Interviewer: The target is a DUF6933 domain-containing protein from Actinomycetes.

Target sequence: MLIVRATKKLLRLAGPSTTRDDDRGTTLLGPWYATVLFWRPRAALLVNETTLLPVLLPLAPAATLTSRIAEQISTALTVYQAPVSFVDQERQHMQTAQLGGTANRSVVGVMTEFTRLAEIHHHDDSTVDLVELSAWLAATPCSPLYSRNVSPDRELIARLEAITT

Starting minibinder: MSASDESDDKAAELYREFVDKIEEALESYKKRKGDGGSISDLPSELFELKRTYFERIEELREEAAAR

Co-folded model of the target and the binder:
Amino acid sequence: MLIVRATKKLLRLAGPSTTRDDDRGTTLLGPWYATVLFWRPRAALLVNETTLLPVLLPLAPAATLTSRIAEQISTALTVYQAPVSFVDQERQHMQTAQLGGTANRSVVGVMTEFTRLAEIHHHDDSTVDLVELSAWLAATPCSPLYSRNVSPDRELIARLEAITT
Amino acid sequence: MSASDESDDKAAELYREFVDKIEEALESYKKRKGDGGSISDLPSELFELKRTYFERIEELREEAAAR
Repeated sequence: MLIVRATKKLLRLAGPSTTRDDDRGTTLLGPWYATVLFWRPRAALLVNETTLLPVLLPLAPAATLTSRIAEQISTALTVYQAPVSFVDQERQHMQTAQLGGTANRSVVGVMTEFTRLAEIHHHDDSTVDLVELSAWLAATPCSPLYSRNVSPDRELIARLEAITT
Repeated sequence: MSASDESDDKAAELYREFVDKIEEALESYKKRKGDGGSISDLPSELFELKRTYFERIEELREEAAAR
């Protein structure tokens, strides 16, 4: 089960919270935090609680958002060369999803910084490639990571390497 | 203080410097945007700040490992 911990802004668009604050679901990378970016068209920003990996995707249509989140996470993991067995396990866990509210202030803080940085990049180019911008954000030094792997992409790669022998 | 603690203190200092430069760039961006000025070089500025930080943190960790 995938837990999507959405900001109030996103919950108003995607639907009410249906899970507890302490529910982590079953995904191997844990919950994903989500917010809306009021761009044209609107976008969703996801941030993984474990690695802080950002993933951007189109918001519309809201009715398919959670299934498209699972698909975009799977694509991102493949881009970072995650083992096929890991991606398959995550895909199975993400076949069901629930919305919750945000709980981890540190992850929300990272989400806020990524929103600021993404907005500047988007403002310069209204036809921004969301996959490319996601990769650019993922290579950003973050406060929780500077003493470890520095950036979310390196944090994910290190975790994936620890799984692969 | 151990060599590991000294290295962690230097890493924290490098990170604070990086954040300060990012905030300075973002503040300059808000000013230019509010005044109708050009902001077309901001993405390159942010990329260069990130690249410079990675070089400095890598150098710091290499120095600590060589001790």

Designer: Every structure and every conclusion about binding here comes from computational prediction, not measurement.

Interviewer: What does the binder mutation F54L do to target engagement?

Designer: Engagement is predicted to be much weaker than for the starting design, which remains our reference. F54, on the binder's second helix, rests against target P141, V150 and R154, and with leucine there is no reliable pose. The smaller side chain may cover that patch less well in this setting, though the contacts don't explain so large a loss.

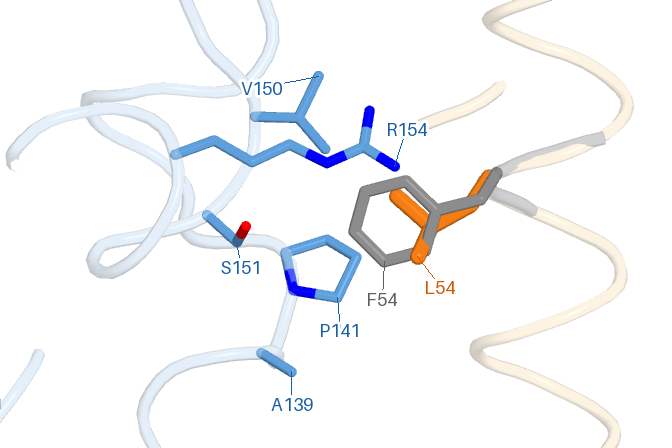
F54L beside target P141, V150 and R154, with the old side chain gray, the new one orange and target residues blue. The close-ups each come from a single predicted structure, whose polar contacts are dashed; the description keeps to bonds found in a majority of the models.

Interviewer: Evaluate Y15H/F54L: better binder, worse binder, or equivalent?

Designer: A far worse binder in the model, again without a dependable pose. Y15, on the first helix, lies against target P141, C142, S143 and Y146 and hydrogen-bonds to the S143 backbone. Histidine is shorter and lacks the hydroxyl, but F54L alone causes a similar loss, so we can't separate its effect.

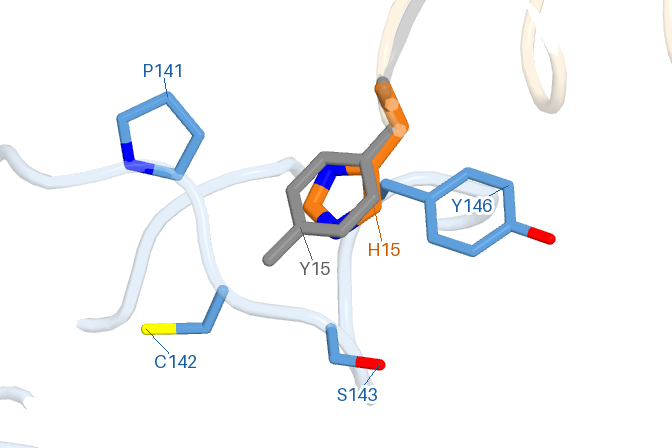
Y15H near target P141, C142, S143 and Y146.

Interviewer: Is I39R an upgrade?

Designer: No, a predicted downgrade. I39, on the second helix, only grazes target H123 and D124. Arginine could in principle pair with the aspartate, but it stays just as peripheral. Elsewhere, binder K33 gains a hydrogen bond to target H123 and F54 reaches target S151, so the contacts leave the decline unexplained.

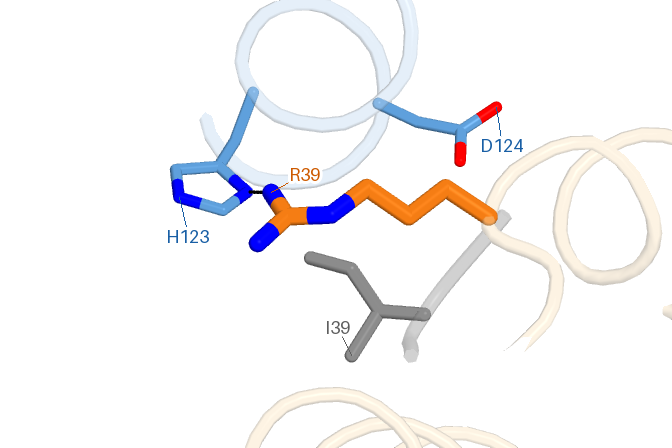
I39R beside target H123 and D124.

Interviewer: Would Y15H/S38T bind less well than the reference?

Designer: Yes, much less well by prediction, with no trustworthy placement. S38 sits in a binder loop and has no consistent contact with the target. That makes the lost tyrosine ring and hydrogen bond at position 15 the likelier cause, although threonine could also disturb the loop.

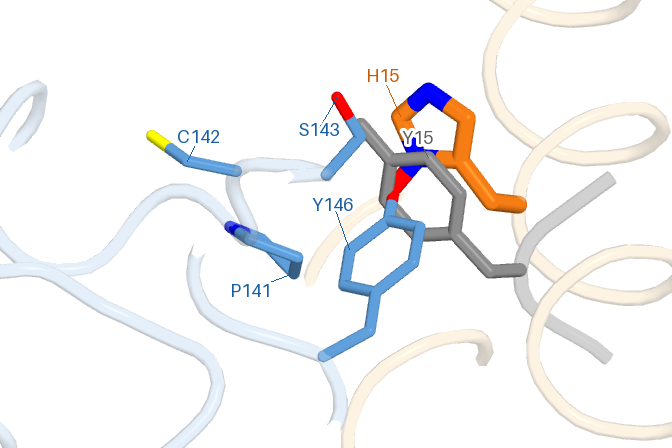
Y15H with target P141, C142, S143 and Y146.

Interviewer: What's A11S/E23W likely to do to binding?

Designer: Likely diminish it sharply, as the model finds no convincing pose. Both positions are on the first helix. A11 brushes target Y146, while E23 forms a salt bridge with target R116 and sits near the like-charged E113. Tryptophan removes that repulsion but also the bridge, and adds considerable bulk. I suspect it more than the serine, though neither appears alone.

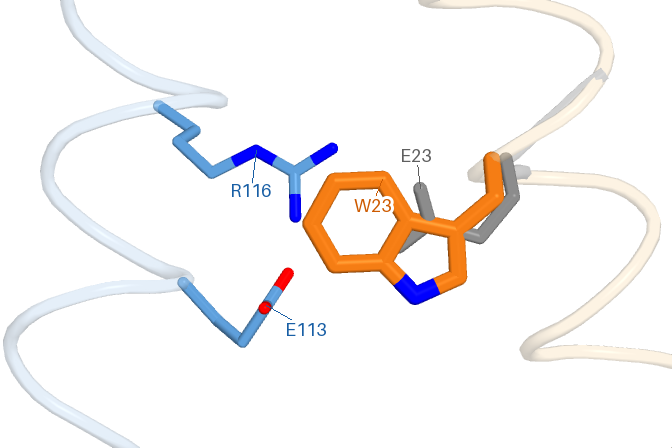
E23W near target E113 and R116.

Interviewer: Predict the consequence of I22L for engagement.

Designer: Probably no change. I22, on the first helix, makes no persistent target contact, whereas leucine reaches target L117. Two leucines suit each other chemically, but the new contact brings no clear gain, so the reference keeps isoleucine.

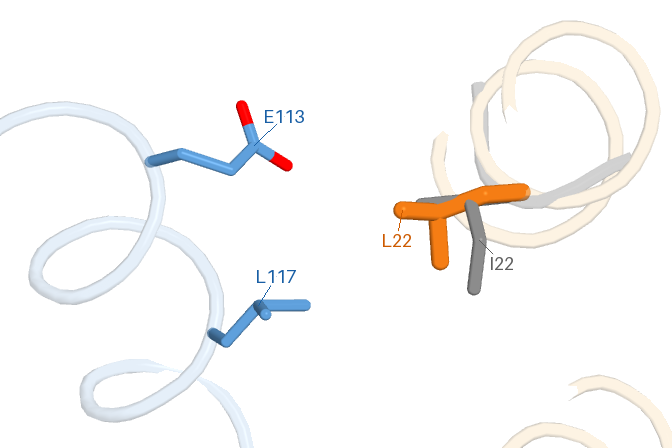
I22L beside target E113 and L117.

Interviewer: How does F54I compare with the reference?

Designer: It is a worse binder in the prediction. Where phenylalanine presses against target P141, V150 and R154, isoleucine only skims those residues and A139. It branches close to the backbone and probably lacks the shape to fill this patch, so being hydrophobic seems insufficient.

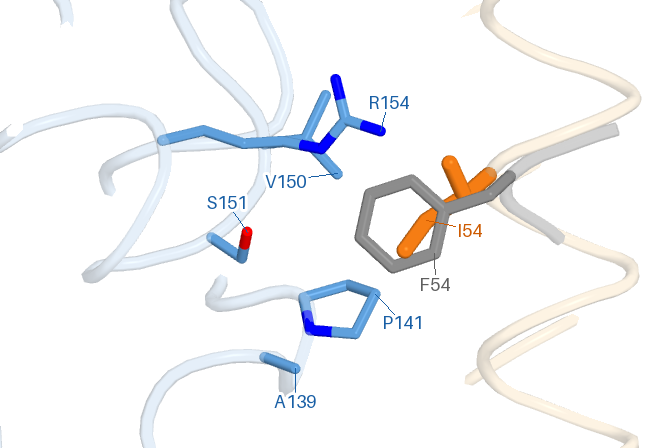
F54I among target A139, P141, V150 and R154.

Interviewer: Does Y15S/L46A improve the design?

Designer: No, it is a large predicted downgrade, with no settled pose. Serine gives up the ring that covers target P141 through S143 and Y146. Alanine trims L46, on the second helix, which leans on target W136. Both remove packing surface, and either could be responsible.

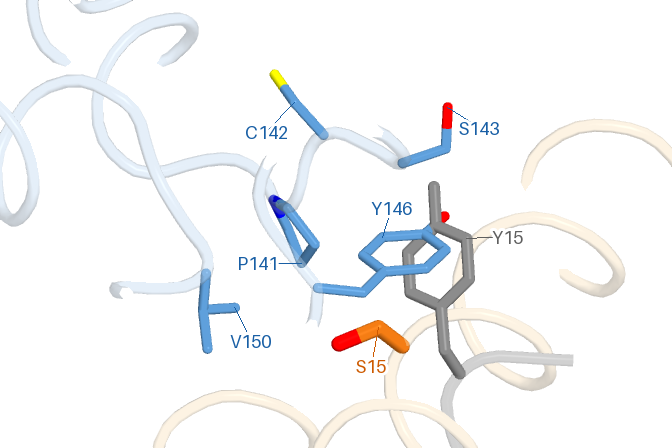
Y15S near target P141, C142, S143 and Y146.

Interviewer: Would K33Q/P43Y bind less well than the reference?

Designer: Yes, less well according to the model. K33, on the first helix, lies against target H123, and glutamine mostly lets go of it. On the second helix, tyrosine packs against target H121, which P43 hardly reaches. Binder E23 also loses its close approach to the like-charged target E113. Those apparent benefits don't yield a net gain, and neither mutation can take the blame alone.

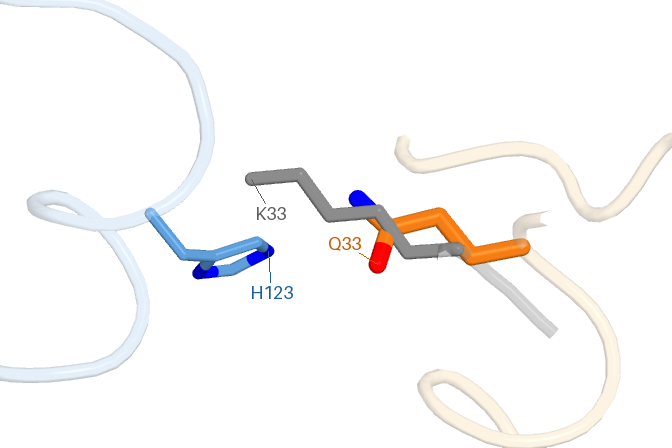
K33Q beside target H123.

Interviewer: What would you expect from Y15W?

Designer: A large predicted loss of binding, with no credible pose. Tryptophan is aromatic, but it is wider than tyrosine and has no hydroxyl. Taken with the histidine and serine variants, this suggests that the starting pose needs tyrosine's particular fit against target P141, C142, S143 and Y146.

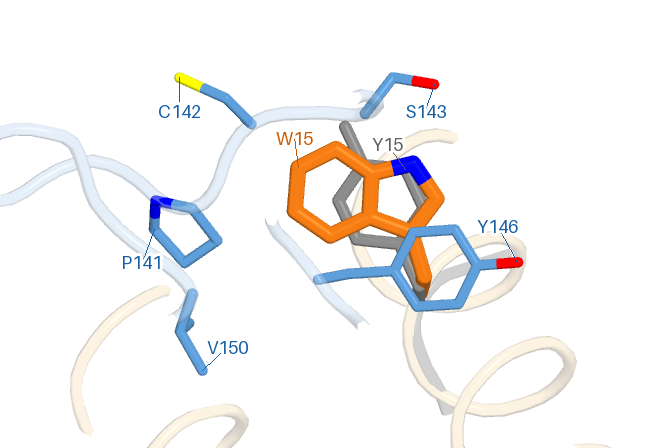
Y15W near target P141, C142, S143 and Y146.

Interviewer: What follows from L26F for target engagement?

Designer: Probably much weaker engagement. L26, on the first helix, nestles against target I120, and with phenylalanine the model cannot place the binder confidently. A rigid, larger ring may crowd a spot where two aliphatic side chains already fit.

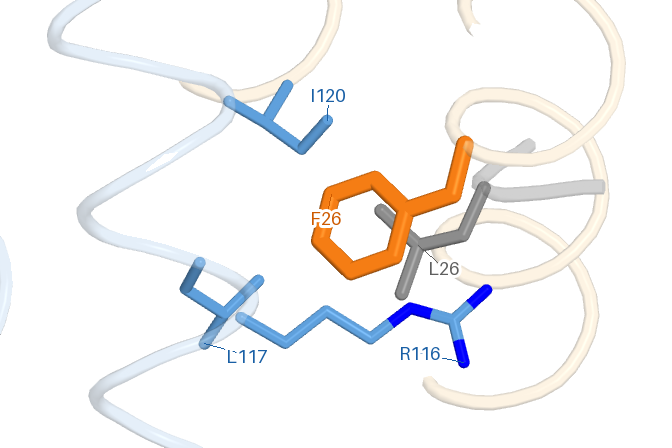
L26F near target R116, L117 and I120.

Interviewer: Evaluate P43H/F47D: better, worse, or equivalent?

Designer: A better binder by prediction, and it becomes the reference. Both mutations are on the second helix. Histidine turns proline's glancing contact with target H121 into real packing. F47 has no stable target contact, while aspartate hydrogen-bonds to target W136, whose indole NH is a natural donor for a carboxylate. Either or both could drive the gain.

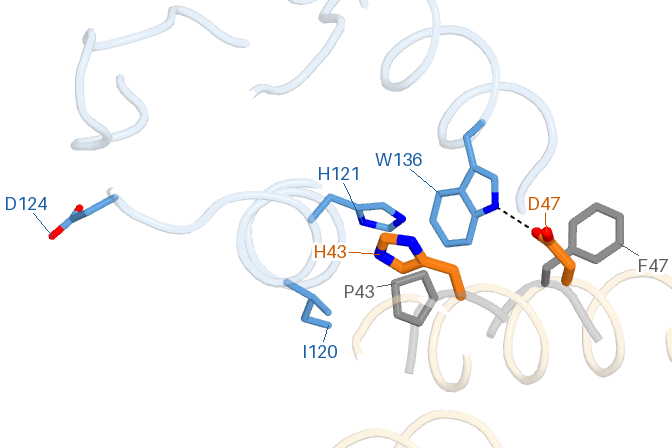
P43H and F47D with target I120, H121, D124 and W136.

Interviewer: Is E23D/H43S an upgrade?

Designer: No, more of a sidegrade in the model, so we keep E23 and H43. The shorter aspartate preserves the salt bridge to target R116, while serine only brushes target H121. Unless the two effects cancel, the ring at position 43 is dispensable, which hints that D47, or simply losing the proline, matters more.

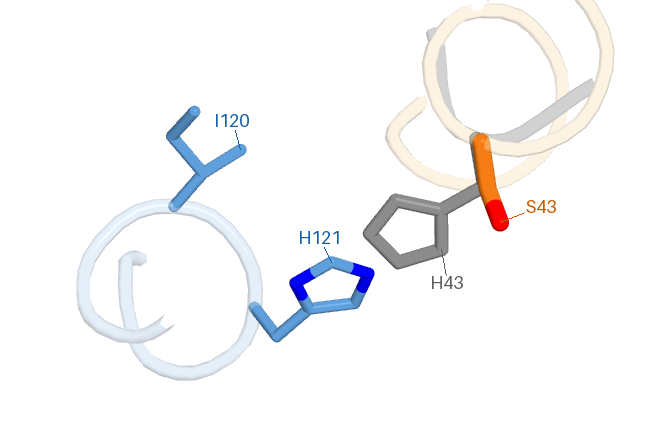
H43S beside target I120 and H121.

Interviewer: Would D47P bind less well than the reference?

Designer: Yes, the predicted drop is large, and no reliable pose remains. Proline cannot reproduce aspartate's hydrogen bond to target W136, and it tends to kink a helix. Because the starting design holds a pose with phenylalanine here and no such bond, distortion of the second helix is a plausible explanation.

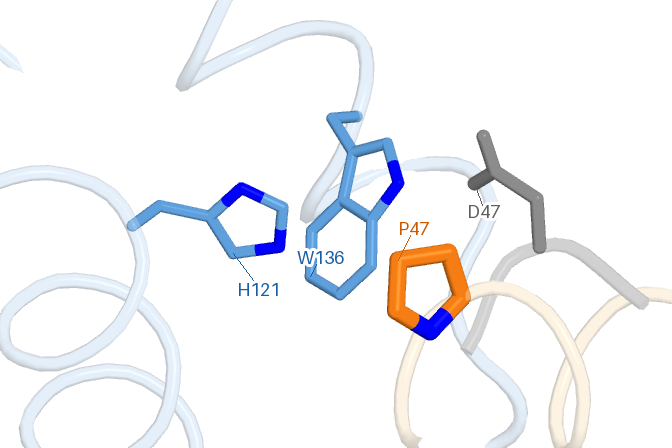
D47P near target H121 and W136.

Interviewer: What's A11Q/K50A likely to do?

Designer: Likely weaken binding greatly, leaving the placement uncertain. In this reference, A11 sits against target Y146, where glutamine may be too large. K50, on the second helix, lies along target W136 and T140, hydrogen-bonding to the W136 backbone and to T140. Alanine can make neither side-chain bond. Crowding, lost bonds or both could account for the result.

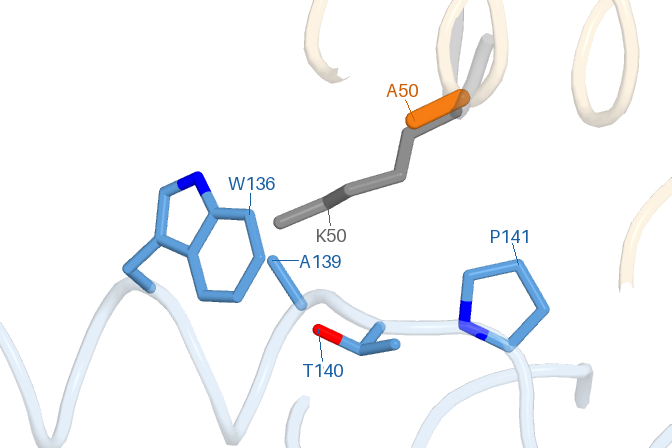
K50A near target W136, A139, T140 and P141.

Interviewer: Predict the consequence of R61A.

Designer: Probably much weaker engagement. R61, late in the second helix, hydrogen-bonds to the backbone of target Y146 and R148, while alanine merely grazes target N149. Binder Y53 also loses target V150. New contacts appear, from binder K33 and I39 to target D124 and from I57 to target N149, but they don't compensate. Arginine's long reach and hydrogen-bond donors seem to anchor this end on the target loop.

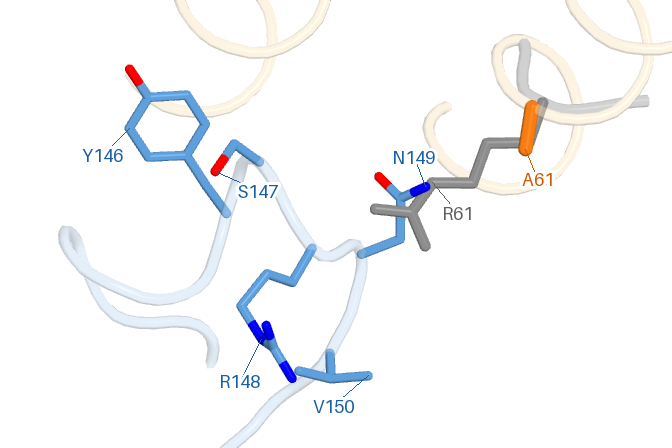
R61A beside target Y146, S147, R148 and N149.

Interviewer: Is K50Q better, worse, or equivalent?

Designer: Better in the prediction, and we carry it forward as the reference. Glutamine keeps lysine's hydrogen bonds and packing at target W136 and T140, and adds contact with target A139. A shorter, neutral donor may suit this uncharged patch better.

The pose also shifts. Binder Y15 leaves target P141 and C142 for E113, binder F18 gains target L117 and W136, and binder A12 loses target Y146. The benefit may therefore come partly from reseating the first helix.

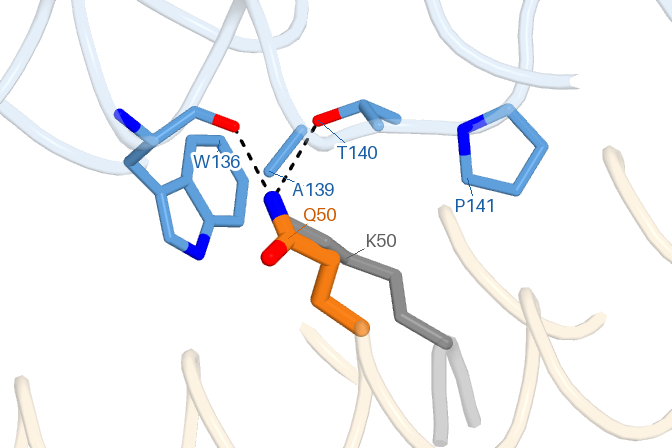
K50Q with target W136, A139, T140 and P141.

Interviewer: Is E17L/F54L an upgrade?

Designer: No, a predicted sidegrade, so the reference stands. Position 17, on the first helix, has no lasting target contact with either residue. L54 keeps phenylalanine's contacts with target P141, V150 and R154. Binder E58 gains a salt bridge to target R154, while R61 loses its packing against target S147.

The same F54L mutation costs the starting design its pose. Perhaps the improved interface can absorb the smaller side chain, although a contribution from E17L can't be excluded. A mutation's effect can depend on the rest of the design.

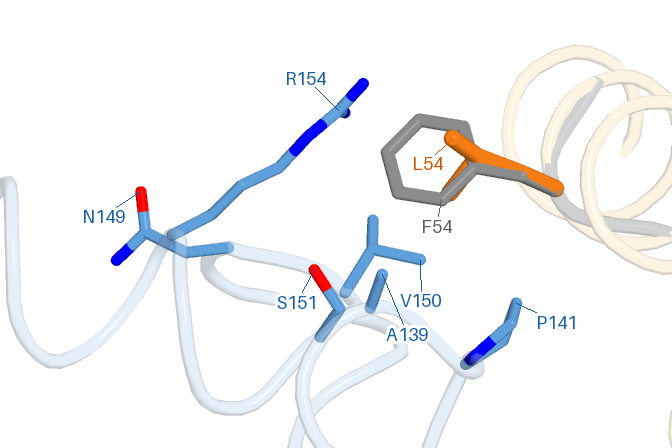
F54L among target P141, V150, S151 and R154.

Interviewer: Would E13V bind less well than the reference?

Designer: No, it is expected to bind about as well, and we keep E13. Neither glutamate nor valine at this first-helix position engages the target consistently, so removing the charge probably matters little to the interface.

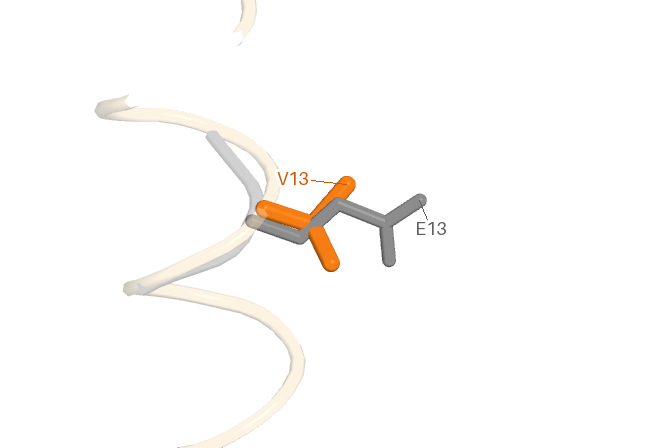
E13V on the binder, with no target residue close enough to be drawn.

Interviewer: Which design is best overall?

Designer: The one carrying P43H/F47D/K50Q. It has a confidently modelled interface and is predicted to bind far better than the start.

Final sequence: MSASDESDDKAAELYREFVDKIEEALESYKKRKGDGGSISDLHSELDELQRTYFERIEELREEAAAR

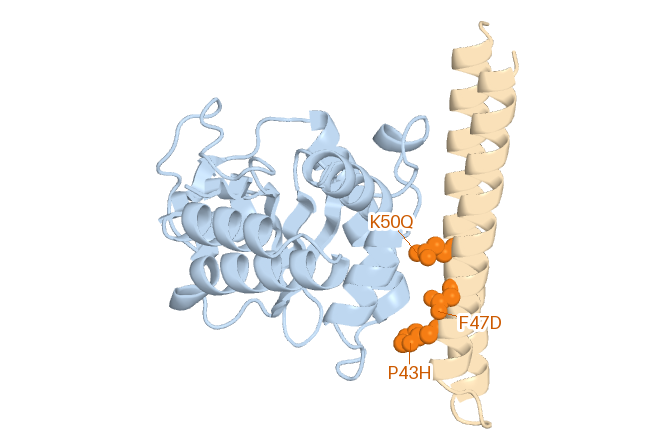
The whole final complex, with the target pale blue, the binder pale orange and the side chains that differ from the start as orange spheres.

Interviewer: What does this target want from a binder?

Designer: The predictions favor hydrophobic packing held in place by a few polar anchors. On the first helix, binder F18, I22 and L26 cover target L117, I120 and W136, and position 26 prefers leucine to phenylalanine. An acid at 23, apparently either glutamate or aspartate, pairs with target R116. Tyrosine is the safest choice at 15, though that evidence comes from before the pose shifts.

On the second helix, L46 meets target H121 and W136, while Y53, F54 and I57 surround target P141. Phenylalanine is the most dependable at 54, with leucine tolerated only in the later setting. The favored anchors are glutamine at 50, bonding to target W136 and T140, and arginine at 61, bonding to the target loop's backbone. Histidine at 43 and aspartate at 47 help as a pair, although serine seems acceptable at 43 and D47's hydrogen bond is not among the final contacts.

The predictions argue against proline at 47, isoleucine at 54, arginine at 39, extra bulk at 15 or 26, and trimming the polar anchors to alanine. Positions 13 and 17 lie off the interface and appear tolerant.